# Substitutions in a minibinder for a MarR family regulator

The target is a DNA-binding MarR family transcriptional regulator from Sphingomonadales.

Target sequence: MTDLDQLSTEFGSLFLRMHRLLDRRMSASGASFARTKLLMYVHRHGPARAADIAELFSLAPRTVTEALDGMERDGLVVREPDARDRRVKRISITPAGKRAIETTEPIRARLVELIFGTLDVQERAQLSGIVEKLAVAVAREEGDAGLACSAPEQG

Starting minibinder: SRVTAAIQTVNDMVFFVEFFFGLDLDKDELRPLIRALLTSLRRQGKINSREFREVMRHFERFLNR

Structure prediction before any mutation:
């Protein structure tokens, strides 16, 4: 295994461990992980159909319908006819739904503090710079592989 | 099924990335993340190459909307 392969593995391992920690902390806090995931999807990608949500997440339609019924009852989402096809219902988040997502923020913020708070100010700046260098390398390769590079035209 | 489990794993990880890091990933950011996750699952033997392509097609439908 090359030094670069080992570094890549270490980065991926850390990422997976953070995911498991978040999952454990949300479960321990009693937060509805499933509800939060659906609410965030609707917030970012709505208006959306229940069938599309079920398909995307590979969930049984009844599971999605029951969750959406509960969220609608709690005022977190609304179902409205599609403007182009009134037989189709689309789910949109409400202001109350956005606030419900915000109530999960303390869990996220605590974990960010526990993990990244182990670094001092200089270490955080160094990490930020390293991440940016890697991001530039990725962007350069995307441009080299892409058809429609948005590089500035030369006059 | 292995395809269903892979789809659920990818969705859980995408949610984690967006929630924990406060990111709103667009399709050009999501596609490589999804591909990387599926590549890892294939290396672990959790899916084969046919299943990899099936899950990629599943997500491409949603990314191209």

All structures and binding effects here are computed rather than measured, and may be mistaken.

## Around the target's L56 and the aromatic face of helix 1

The first mutant combines N11H and F62H. The binder's N11, in helix 1, hydrogen-bonds to the target's L56 backbone and touches F57, while F62, in helix 3, lies against the target's D52, E55 and L56. Predicted affinity rises, and this becomes the parent sequence. H11 keeps both contacts and adds packing against L56; H62 leaves D52 but hydrogen-bonds to E55. A ring that can also hydrogen-bond may suit this partly polar patch, though either substitution could be responsible.

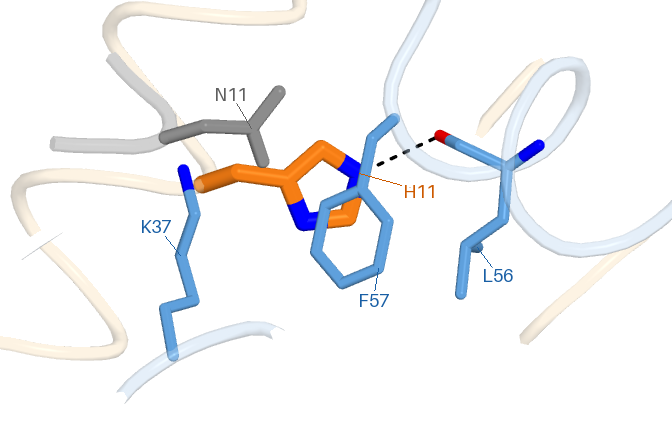
N11H beside target K37, L56 and F57, with the old side chain gray, the new one orange and target residues blue. Only one of the repeated predictions is pictured each time, with dashes for its possible hydrogen bonds; the text counts only contacts that most of the models share.

Next come F15L and R35I. The binder's F15 rests against target F33, T36, K37 and M40, whereas R35, in helix 2, has no lasting contact. The mutant scores far below the parent sequence. L15 reaches only F33 and K37, so leucine probably underfills the site, although R35I may contribute.

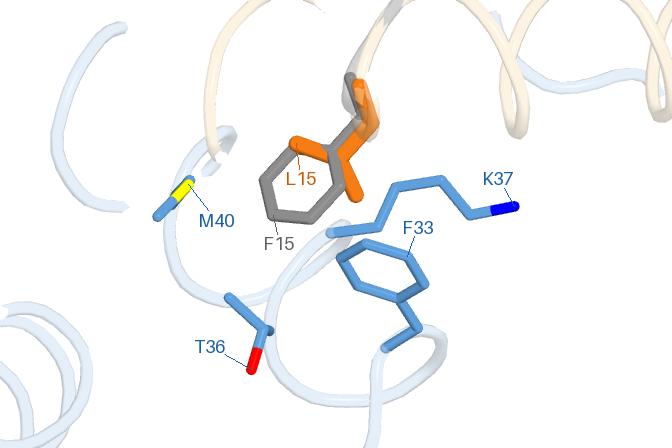
F15L with target F33, T36, K37 and M40.

F15V changes the same position, together with F21A and F52Y. The binder's F21 grazes target F15 and M18, and F52, in helix 3, stays off the interface. The predicted effect is strongly negative. No reliable complex emerges; losing ring bulk from helix 1 is a plausible cause, but the substitutions cannot be separated.

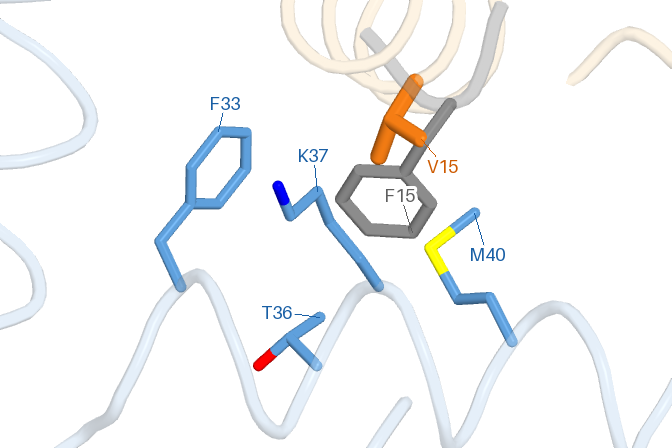
F15V with target F33, T36, K37 and M40.

Q8H and H62Q alter the binder's Q8, which hydrogen-bonds to the backbone of target S58, and H62, the partner of target E55 and L56. Predicted affinity falls. H8 bonds to the backbones of both F57 and S58, while Q62 keeps L56 but loses the E55 bond, and binder T4 loses its bond to S58. Those losses may outweigh the gain.

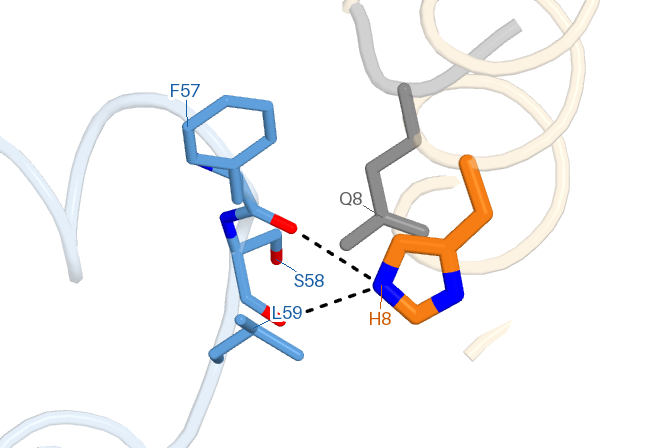
Q8H beside target F57, S58 and L59.

Another mutant carries H11D, F16V and F52I. The binder's H11 sits against target L56 and F57, F16 nestles among target F15, M18, H19, L22 and F33, and F52 has no steady partner. It scores far below the parent sequence, with no dependable binding pose. A carboxylate at 11 would be a poor partner for a backbone carbonyl, and valine would leave much of the space at 16 empty; either could matter.

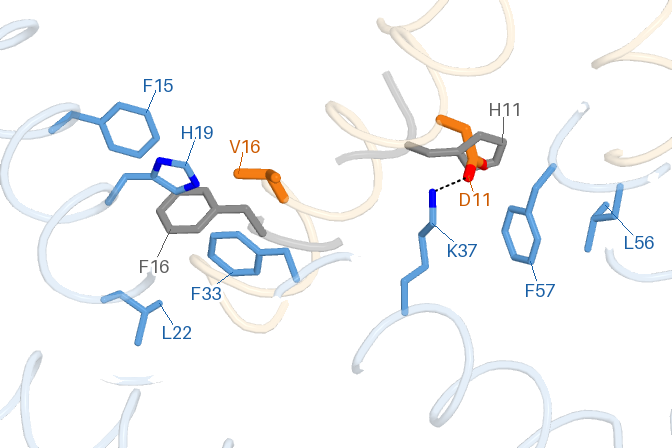
F16V and H11D with target F15, H19, L22, F33, L56 and F57.

## Polar contacts near the target's R44 and S58

Q8E, E18L and D24E act on the binder's hydrogen bond to target S58 and on the salt bridges that E18 and the loop residue D24 make with target R44. Predicted affinity falls steeply, and the binder cannot be placed with confidence. Leucine cannot pair with arginine, and glutamate lacks glutamine's hydrogen-bond donor, but the blame remains shared.

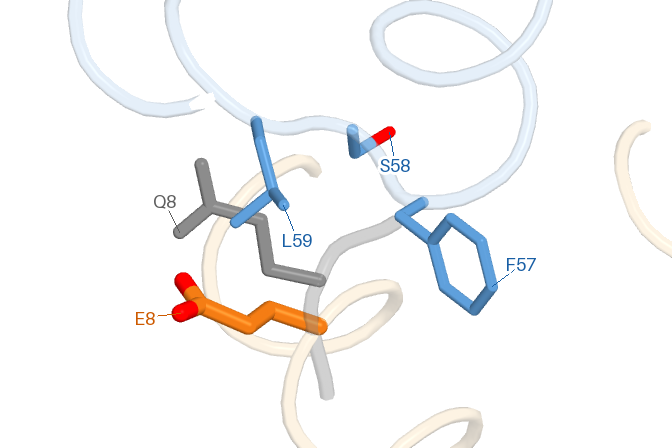
Q8E beside target F57, S58 and L59.

H58Y comes alone. In helix 3, the binder's H58 leans on target E55 and L56 and hydrogen-bonds to the L56 backbone. The predicted effect is large and negative. The model finds no convincing arrangement, perhaps because the longer tyrosine cannot fit while making the same bond.

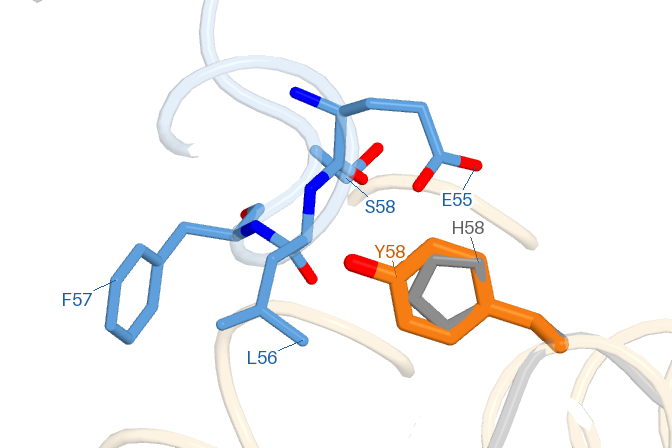
H58Y laid onto the earlier design's pose, near target E55, L56, F57 and S58.

## Along helix 1

D12W, V17A and R42N are tested together. The binder's D12 forms a salt bridge with target K37, V17 touches target F15, and R42, in helix 2, has no regular contact. This mutant scores well below the parent sequence. W12 settles against H19 and F33 without the salt bridge, and A17 falls short of the target. Excess bulk at 12 or lost packing at 17 could be at fault.

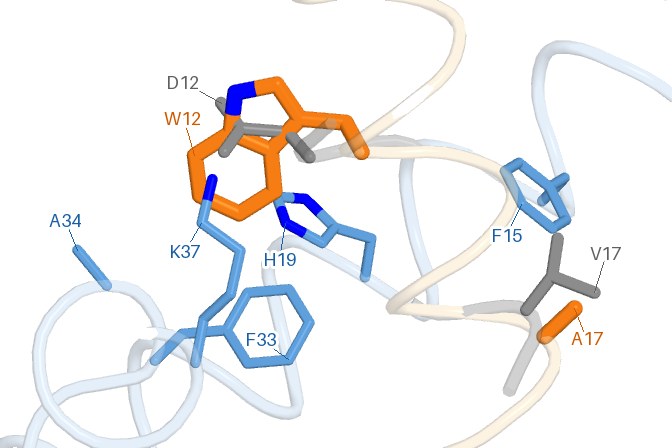
D12W and V17A with target F15, H19, F33 and K37.

F19E replaces a binder ring that lies among target L22, M26, T104 and R108. Predicted affinity falls sharply, and no trustworthy pose remains. Although R108 offers a positive charge nearby, the site appears to need nonpolar packing, and burying a carboxylate there would be costly.

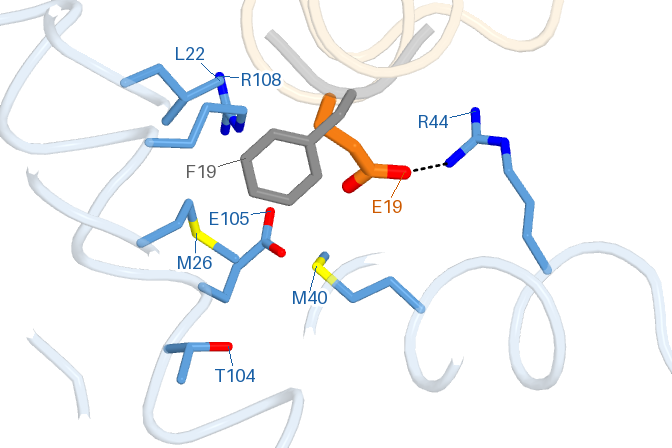
F19E among target L22, M26, T104 and R108.

I7M is paired with R53Q. The binder's I7 touches target S58, while R53, in helix 3, makes no sustained contact. The predicted effect is heavily negative. M7 still meets S58, but binder H58 gives up its E55 and L56 backbone contacts for a bond to S58, and binder T4 loses its own S58 bond. Either substitution may have disturbed how the helices sit on this edge.

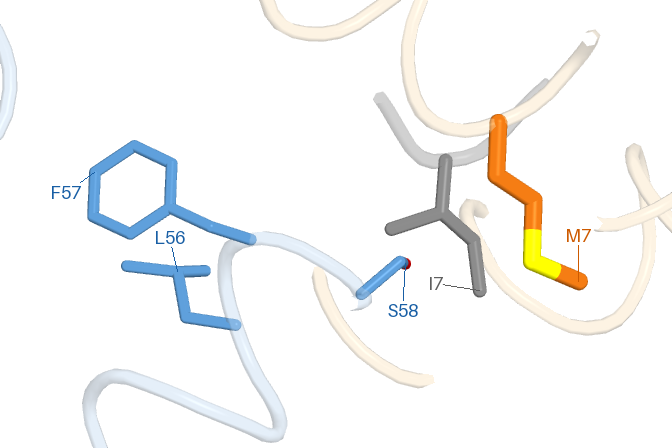
I7M beside target L56, F57 and S58.

D12E arrives with D28R and V55A. Only the binder's D12 engages the target, through the K37 salt bridge; D28, in helix 2, and V55, in helix 3, do not. The mutant scores above the parent sequence and replaces it. E12 leaves K37 to hydrogen-bond with H19 and lie against H19 and F33, despite approaching the like-charged target D23. Its extra reach may explain the gain, though R28 and A55, still without target contacts, could help indirectly.

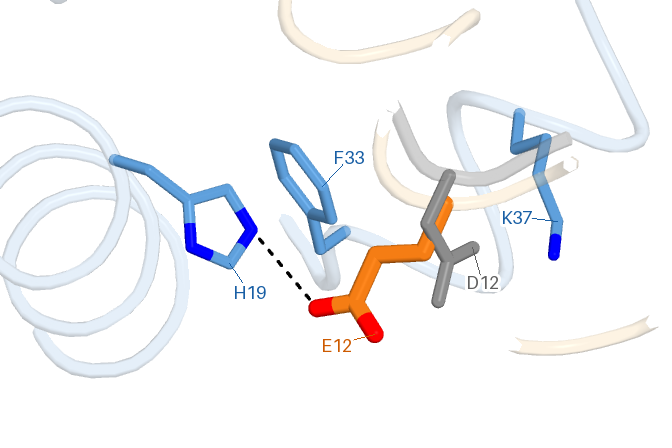
D12E with target H19, F33 and K37.

F16W enlarges the binder ring that here meets target F15, M18, H19 and L22. Predicted affinity falls. W16 touches F33 instead of target F15, and binder E12 loses its bond to H19. The indole seems too large to fit without disturbing its neighbors.

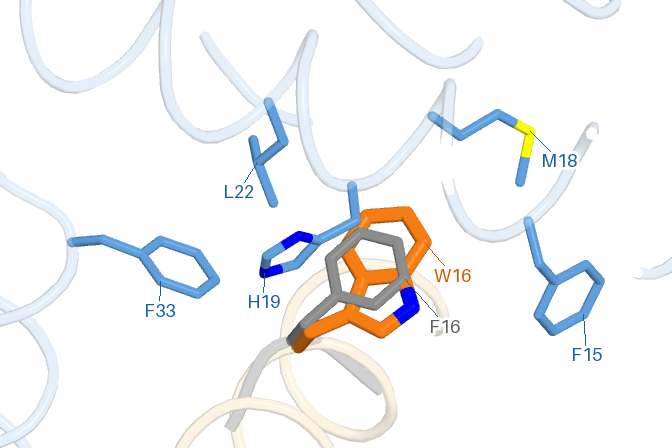
F16W among target F15, M18, H19, L22 and F33.

Q8H now appears by itself, replacing the binder glutamine bonded to the target's S58 backbone. The predicted effect is negative. H8 bonds to the F57 and S58 backbones and touches L59, so the contacts do not explain the drop. They do show that more contacts need not mean a better design.

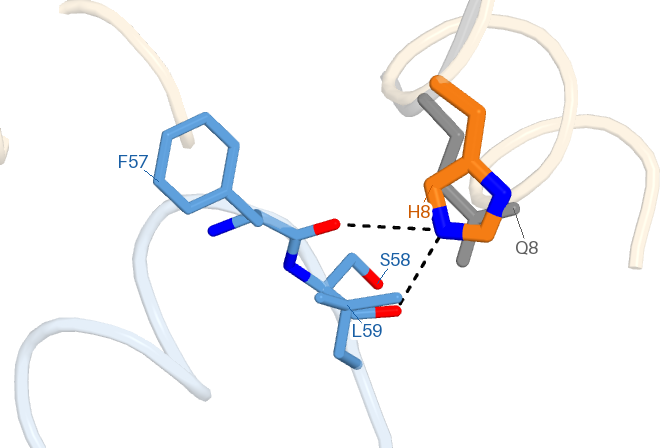
Q8H next to target F57, S58 and L59.

F15Y and L23N change the binder ring against target F33, T36, K37 and M40, and a loop leucine with no persistent target contact. The pair scores far below the parent sequence. Y15 keeps the same neighbors, leaving the cause unclear: its hydroxyl may be awkward to bury, or N23 may unsettle the binder's loop.

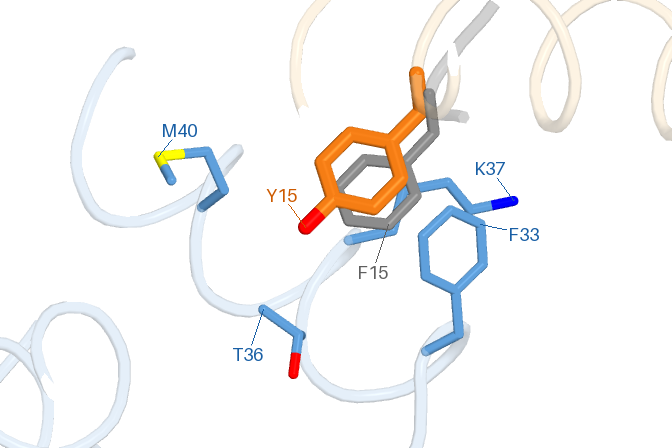
F15Y with target F33, T36, K37 and M40.

E12S shortens the binder side chain that bonds to target H19, lies against H19 and F33, and approaches D23. Predicted affinity falls. S12 retains the hydrogen bond and avoids the like charge but loses the packing, suggesting that glutamate's length is worth the possible repulsion.

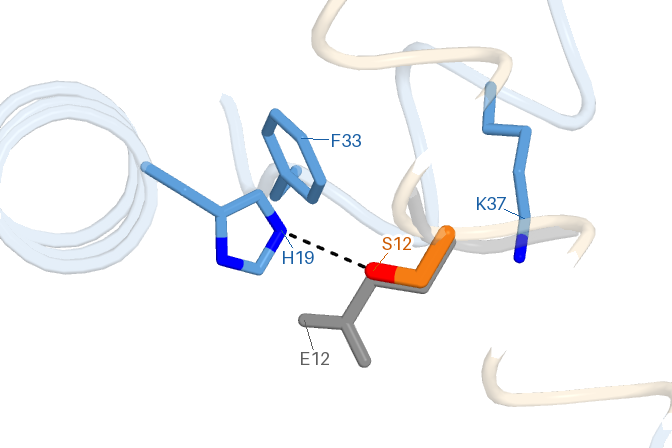
E12S with target H19, F33 and K37.

F15V returns with F20Y. The binder's F15 occupies the site by target F33 and M40, while F20 contacts target M18, L22 and V112 and makes a backbone hydrogen bond with R108. The predicted effect is severely negative, and the complex is too uncertain to inspect. Both mutants containing V15 behave this way, though a hydroxyl in the greasy site at 20 could also hurt.

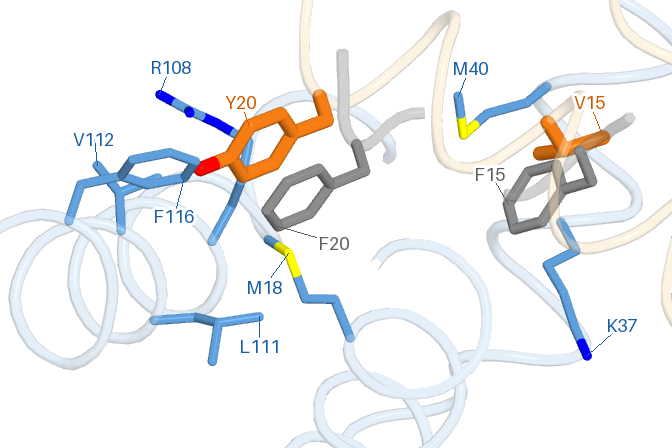
F20Y and F15V with target M18, K37, M40, R108, L111 and V112.

T4P changes a residue near the start of binder helix 1 that rests against target S58. Predicted affinity rises, and the substitution is kept. P4 only brushes S58, while binder Q8 gains contact with target L59. Proline is often tolerated at the beginning of a helix and may steady this end.

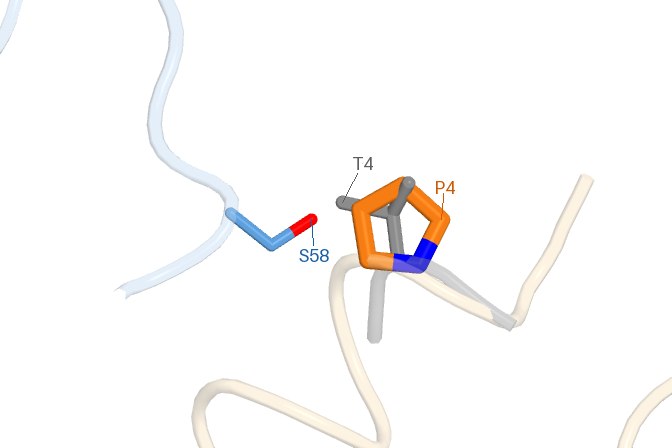
T4P beside target S58.

## The whole interface

The best design carries T4P, N11H, D12E, D28R, V55A and F62H. It scores far above the starting minibinder, with a confidently modelled interface.

Final sequence: SRVPAAIQTVHEMVFFVEFFFGLDLDKRELRPLIRALLTSLRRQGKINSREFREAMRHFERHLNR

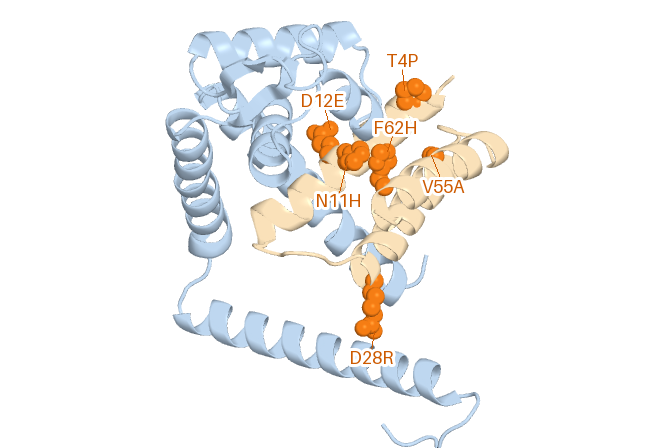
The final complex, with the target pale blue, the binder pale orange and side chains that differ from the start as orange spheres.

The predictions favor a core of phenylalanines on binder helix 1: position 15 against target F33, T36, K37 and M40, and positions 16, 19 and 20 around target L22. Charge at 19 and extra bulk at 16 are disfavored on their own. Smaller side chains at 15 and 16, and tyrosine at 15 or 20, also look unwise, though they were tested only alongside other substitutions.

Along the target's E55 to L59 edge, the predictions favor compact rings that can hydrogen-bond, with histidines at binder positions 11, 58 and 62, supported by the salt bridge from binder R61 to target E55. Tyrosine is best avoided at 58. On the same edge they prefer proline at 4 and glutamine over histidine at 8, with isoleucine retained at 7. At binder position 12, they favor a side chain like glutamate, polar enough to bond to target H19 and long enough to lie against F33.